Minibinder edits against a bacterial DUF465 domain-containing protein

The starting design was an 81-residue minibinder, modelled with its first and third helices lying against a largely helical bacterial DUF465 domain-containing protein.

Target sequence: MERREEELIQQHLNHDDELKAVYEEHLQLKNKLLEYRSKHYLTLEEEMEEKRIHKLKLASKDRMMVILGRYQGRSLAGAAK

Starting binder sequence: QSFADYLEIFRALRREARKNGASFSDFERELRRRVKKLIRGADGPEAAEIEETFQFLFDFYKDDLKEILDDDDDDDDEEDQ

This is the structural model for those sequences.
């Protein structure tokens, strides 16, 4: 469980609507994958959709990281004071 | 700027791992090798920034990368292999 990852995201949800929207999208994708993983058997269509959702979930993390990267750079620059 | 460069390096390593069918362990090994190479070209403060940045990226993406790189992990040798 990525407690550190979630804490960083939570720090910015209040004031970054773009991050909030992407984070909510990410959670929906994560929950959909958990539904597939709870099944004993997936149809071919479900397997294809699962692979698609894995790609979308990774893309959502890339979007979040670009947004979060804006804060990380500022944080490191602030440390130089 | 430098964060964006590090993120792009991380994403390139991820793309190569997927293209080559590498495991998560292989990805982690290549990431460490690449970080070590970057640090050799850096002074002390820059080296610390590089290590911190890539550790953050690794922790952020870790769970999704395990799922994607070990996607057809059907637990064939959990006991010994």
């Amino acid at each position: 469980m990525e407690r550190r990852e979630e804490e960083l995201i939570q720090q910015h949800l209040n004031h970054d609507d773009e991050l909030k929207a992407v984070y909510e999208e990410h959670l929906q994708l994560k929950n959909k994958l958990l539904e597939y993983r709870s099944k004993h058997y997936l149809t071919l269509e479900e397997e294809m959709e699962e692979k698609r959702i894995h790609k979308l979930k990774l893309a959502s993390k890339d979007r979040m990281m670009v947004i979060l990267g804006r804060y990380q750079g500022r944080s490191l620059a602030g440390a130089a004071k | 700027q430098s964060f964006a460069d590090y993120l792009e390096i991380f994403r390139a390593l991820r793309r190569e791992a997927r293209k080559n069918g590498a495991s998560f362990s292989d990805f982690e090994r290549e990431l460490r090798r690449r970080v070590k190479k970057l640090i050799r070209g850096a002074d002390g403060p820059e080296a610390a920034e590089i290590e911190e940045t890539f550790q953050f990226l690794f922790d952020f993406y870790k769970d999704d990368l395990k799922e994607i790189l070990d996607d057809d992990d059907d637990d064939d040798d959990e006991e010994d292999q």

Binder residues F3, L7, F56, L57, F60 and Y61 clustered around the target's M65. Beside them, binder R11 and R14 formed salt bridges with target D62, while R14, Y61 and I68 rested on target L58. Along helix 3, the binder's D64 paired with target K57 and K61, and its E67 with target R37. All structures, and all verdicts on whether an edit strengthened, weakened or maintained binding, came from computation rather than measurement.

1. F60I was predicted to be harmless, with no real gain either. The smaller isoleucine kept the packing on target E5, K61 and M65 and the backbone hydrogen bond to K61, but did not reach target L68. Binder F56 and L57 also lost touch with M65. These losses apparently mattered little, and the starting design remained the current lead.

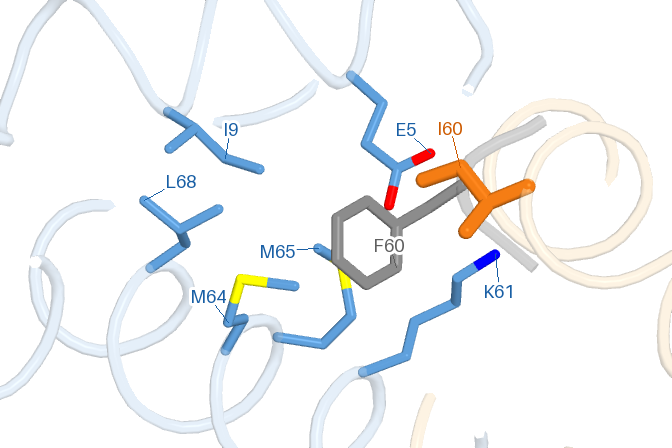
F60I, with the old side chain in gray, the new one in orange and target residues, including E5, K61, M65 and L68, in blue. The close-ups each come from a single predicted structure, whose polar contacts are dashed; some don't hold up in repeat predictions, and the text doesn't count them.

2. L7H increased predicted affinity and became the current lead. In helix 1, the leucine had lain on target M65 and V66, whereas the histidine lay on M65 and D62, where a polar ring may suit the border between greasy and acidic surface. The pose also shifted, bringing binder D75 into a salt bridge with target K51 and easing binder R18 away from the like-charged target K55, so the benefit may not have been purely local.

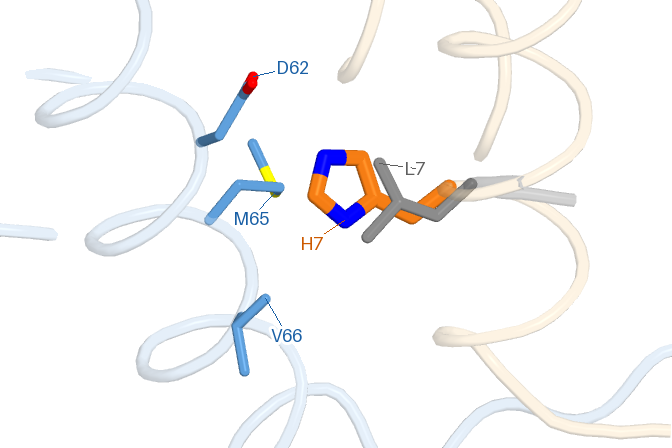
L7H beside target D62, M65 and V66.

3. D64E was computed to be favorable and was carried forward. The aspartate had already formed salt bridges with target K57 and K61 and packed against the latter. Glutamate kept all of this and added packing on target K57 and L58. Its extra methylene probably let it nestle among the nonpolar stems of the lysines while still pairing with their charged tips.

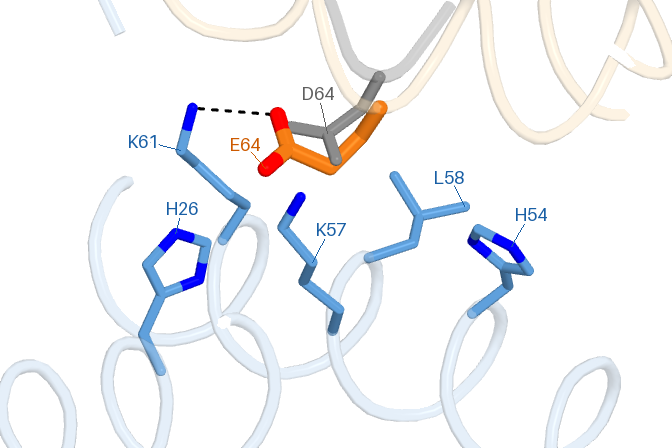
D64E with target K57, L58 and K61.

4. F56Y+E64Q was predicted to destabilize the complex severely and was dropped. No reliable pose emerged, so there were no new contacts to inspect. One edit put a hydroxyl on a ring that had packed against target E5, L8 and M65, and the other neutralized the partner of target K57 and K61. This design alone could not apportion the damage.

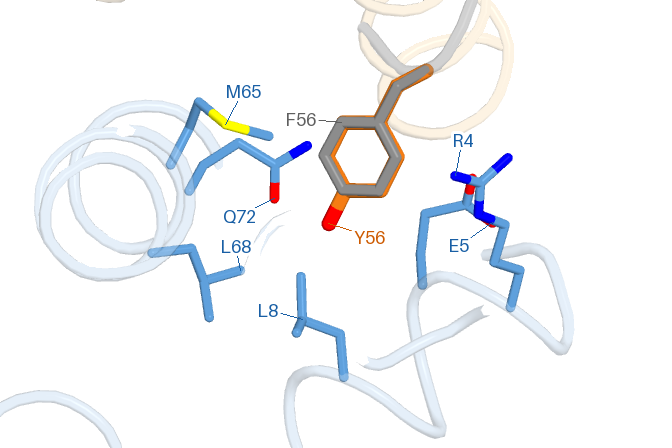
F56Y, overlaid on the earlier design's pose, near target E5, L8 and M65.

5. I68V left predicted affinity essentially unchanged, and the current lead stood. Valine packed on target L58 just as isoleucine had, suggesting that a smaller branched side chain could cover this spot. Binder F3 picked up a contact with target L76, to no evident benefit.

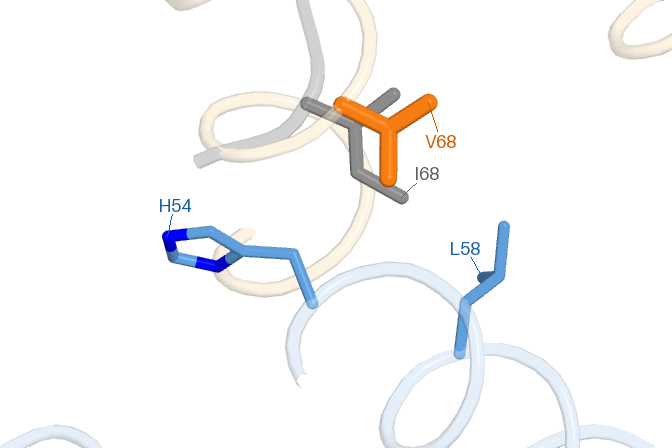
I68V next to target H54 and L58.

6. F56Y, now by itself, decreased predicted affinity and was not kept. Tyrosine held on to target E5 and M65 but lost L8, and binder F60 came away from target M64. The hydroxyl may have fitted poorly against this nonpolar patch. The penalty was milder than in design 4, which suggested that E64Q had contributed there.

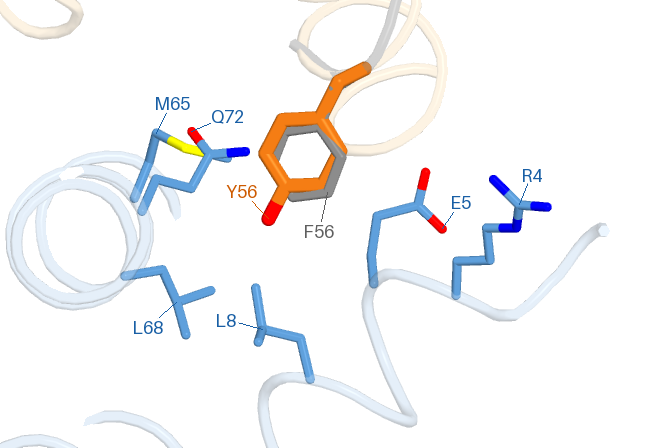
F56Y among target E5, L8, M65 and Q72.

7. F3M was predicted to be helpful, and this design took over as the current lead. Both side chains packed on target M65 and G69, but methionine exchanged the polar target Q72 for L76. A flexible chain may have followed the shallow surface over the glycine better than a rigid ring. Farther off, binder I68 moved from target L58 to H54.

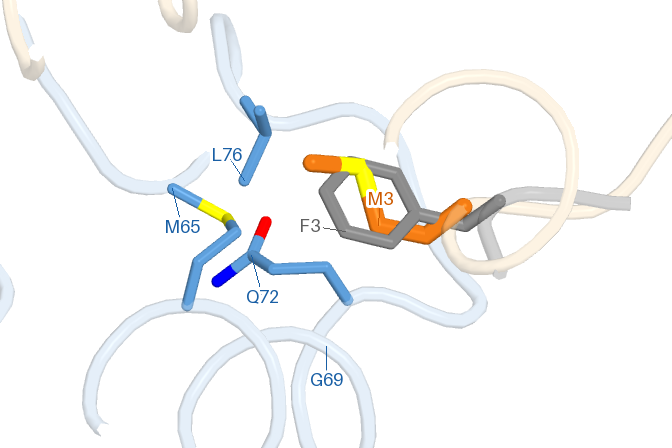
F3M with target M65, G69, Q72 and L76.

8. M3L+R14L was computed to be neutral, so neither edit was adopted. L3 stayed on target M65 and G69 but went back from L76 to Q72, and binder I68 returned from target H54 to L58. L14 still packed on L58, though it could not keep the arginine's salt bridge with target D62. That bridge therefore looked dispensable, unless the two edits had offset each other.

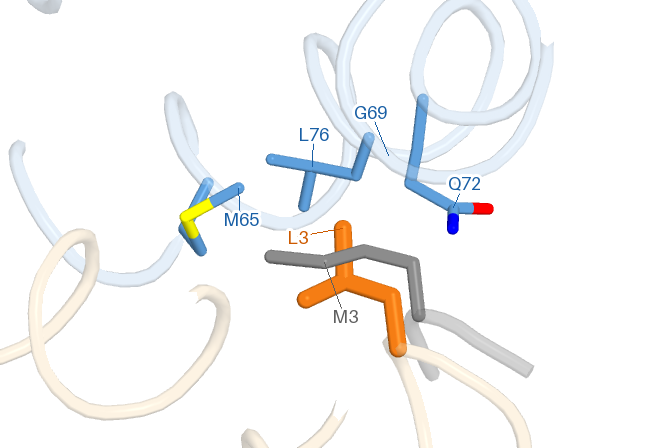
M3L with target M65, G69, Q72 and L76.

9. E49D made no appreciable difference to predicted binding and was left behind. Neither acid had a persistent contact with the target from this helix 3 position, so shortening the side chain presumably gave the interface nothing to respond to.

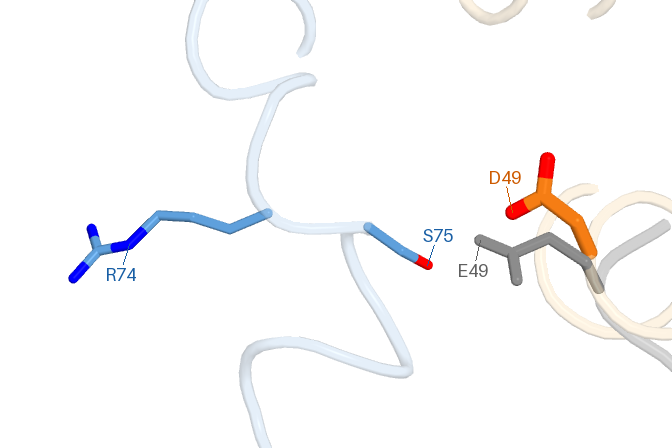
E49D, shown with target R74 and S75.

10. L57M was predicted to be harmless, without displacing the current lead. Methionine packed on target M65 as leucine had, and binder Y61 regained contact with that residue too. Either of these similarly sized hydrophobic side chains seemed adequate.

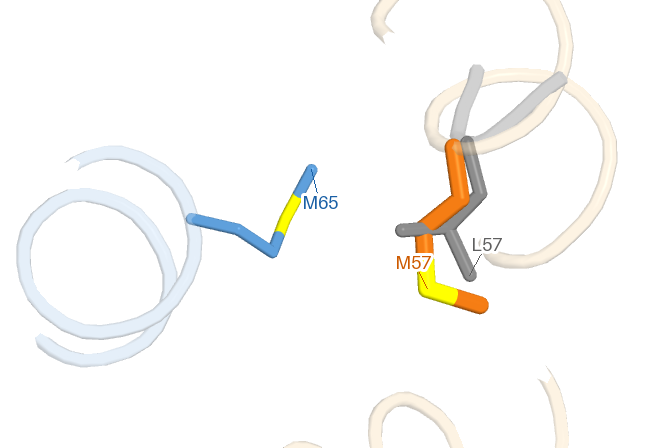
L57M against target M65.

11. R14Y+D59N was predicted to stabilize the complex, and both edits passed into the current lead. Y14 kept the packing on target L58 and replaced the salt bridge to target D62 with a hydrogen bond. Binder D59 had touched target E2 while sitting close to the like-charged E5, and the neutral N59 packed on both, plausibly relieving repulsion. Binder L65 and I68 also came onto L58, and binder E79 formed a salt bridge with target K55. Neither edit was tested alone, so the gain belonged to the pair.

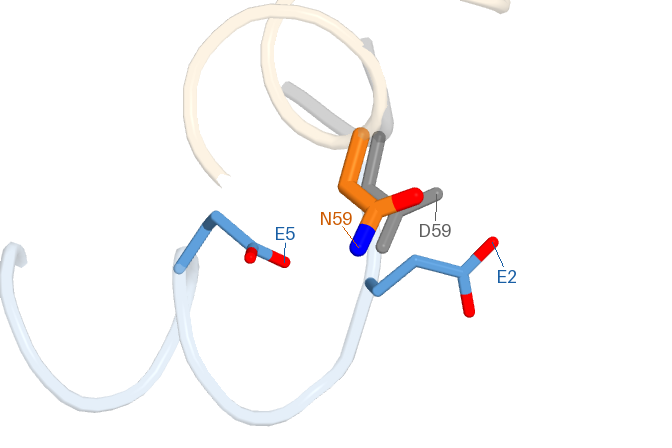
D59N beside target E2 and E5.

12. With R11H+I68F, predicted affinity fell sharply, and the pair was discarded. R11 had packed on target D62 and formed a salt bridge with it, but histidine only grazed it. Binder H7 and Y14 lost their hold on D62 as well, and binder M3 left target G69. F68 still touched target H54 and L58, like the isoleucine. The loosening of helix 1 was the more visible change, although the bulk of the new phenyl ring could also have been responsible.

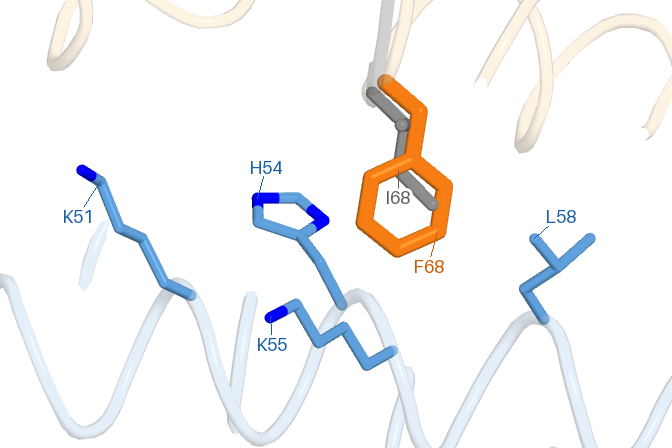
I68F with target K51, H54, K55 and L58.

13. E64N was computed to be highly unfavorable and was not retained. The model could no longer place the binder with confidence. Asparagine is shorter than glutamate and uncharged, so it could not supply the salt bridges to target K57 and K61. Since the similarly sized aspartate had supported a pose earlier, loss of charge was the likelier cause.

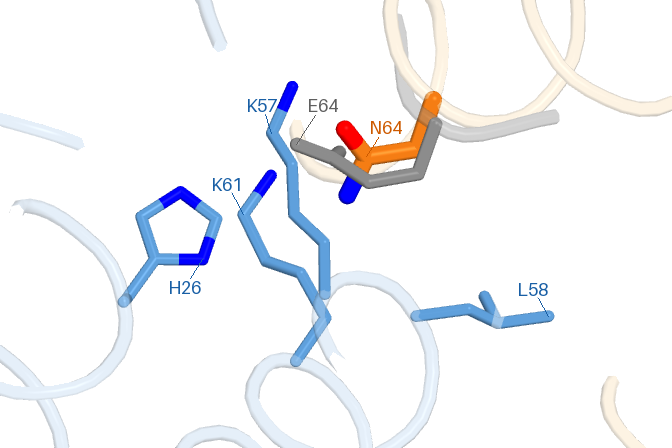
E64N, overlaid on the earlier design's pose, near target K57, L58 and K61.

14. E67D roughly preserved predicted affinity, and the current lead kept its glutamate. The shorter acid still packed on target H54 but gave up the hydrogen bond to it and the salt bridges with target R37 and K57. Binder E79 also lost its pairing with target K55. These links evidently counted for less than their appearance suggested.

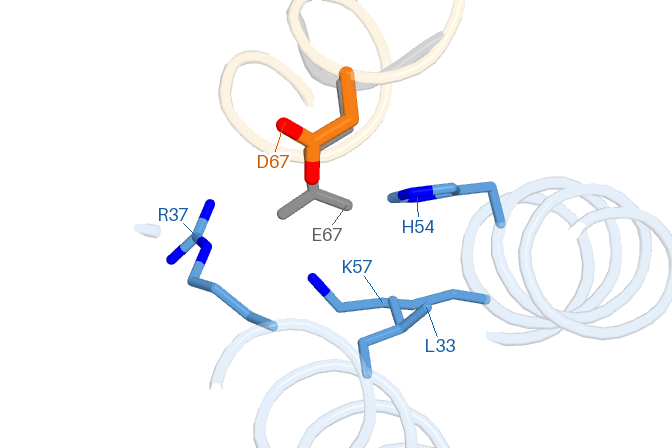
E67D with target R37, H54 and K57.

15. R11L+E64D was predicted to be very harmful and went no further. Leucine made only marginal contact with target D62, the pose shifted, and binder Y14 lost its hydrogen bond to D62. D64 kept the salt bridges to target K57 and K61 and gained a hydrogen bond to target H54, but no longer packed on K57 or L58. Binder F60 also let go of target M64, and binder E67 of K57. Undoing design 3 probably explained part of the drop, while the resemblance to design 12 pointed to a role for R11.

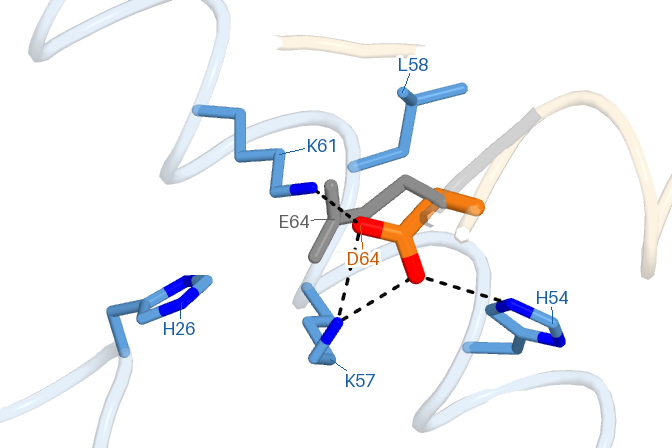
E64D with target H54, K57, L58 and K61.

16. E67Y decreased predicted affinity and was set aside. Tyrosine retained only the packing on target H54, and the bridge from binder E79 to target K55 disappeared. The neutral-scoring E67D had lost the same contacts, so those losses did not explain the result. Perhaps a negative charge was useful near target R37 and K57 even without direct pairing, or the ring was too bulky.

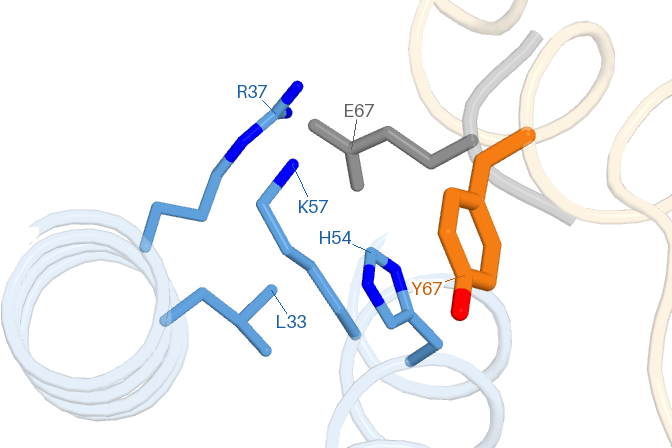
E67Y with target L33, R37, H54 and K57.

17. E64M+I68R was predicted to destabilize the complex greatly and was rejected. It yielded no trustworthy pose. Methionine removed the charge facing target K57 and K61, while arginine put a positive charge where isoleucine had rested on target H54 and L58, in a lysine-rich stretch. Both changes plausibly worked against this basic surface, but their effects could not be separated.

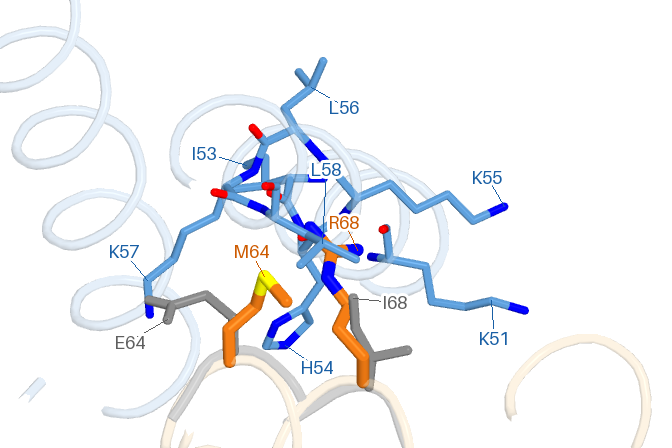
E64M+I68R, overlaid on the earlier design's pose, with target H54, K55, K57 and L58.

The best design overall was design 11, which carried F3M+L7H+R14Y+D59N+D64E. Its predicted binding was far better than that of the starting design, and its interface was modelled with confidence.

Final binder sequence: QSMADYHEIFRALYREARKNGASFSDFERELRRRVKKLIRGADGPEAAEIEETFQFLFNFYKDELKEILDDDDDDDDEEDQ

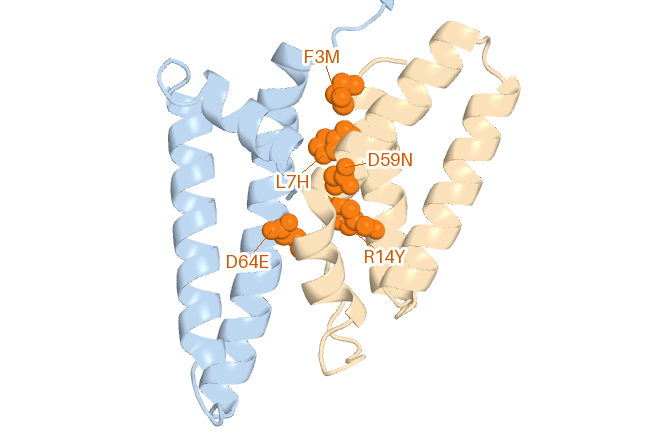
The final complex, with the target in pale blue, the binder in pale orange and side chains that differ from the start as orange spheres.

Taken together, the predictions favored hydrophobic cover for the target's M65 and its surroundings. Methionine did better than phenylalanine at binder position 3, and phenylalanine better than tyrosine at 56, while 57 accepted leucine or methionine and 60 phenylalanine or isoleucine. Around target D62, they favored the binder's H7 and R11, with Y14 and Y61 offering hydrogen bonds and packing on target L58. The case for R11, like that for Y14 and for a neutral N59 beside target E2 and E5, rested on paired edits.

The clearest predicted preference was for an acid at binder position 64, ideally glutamate, between target K57 and K61. Either acid served at 67, and isoleucine or valine at 68. The changes to avoid were a neutral residue at 64, tyrosine at 56 or 67 and, less certainly, removal of R11 or a bulky or positive side chain at 68.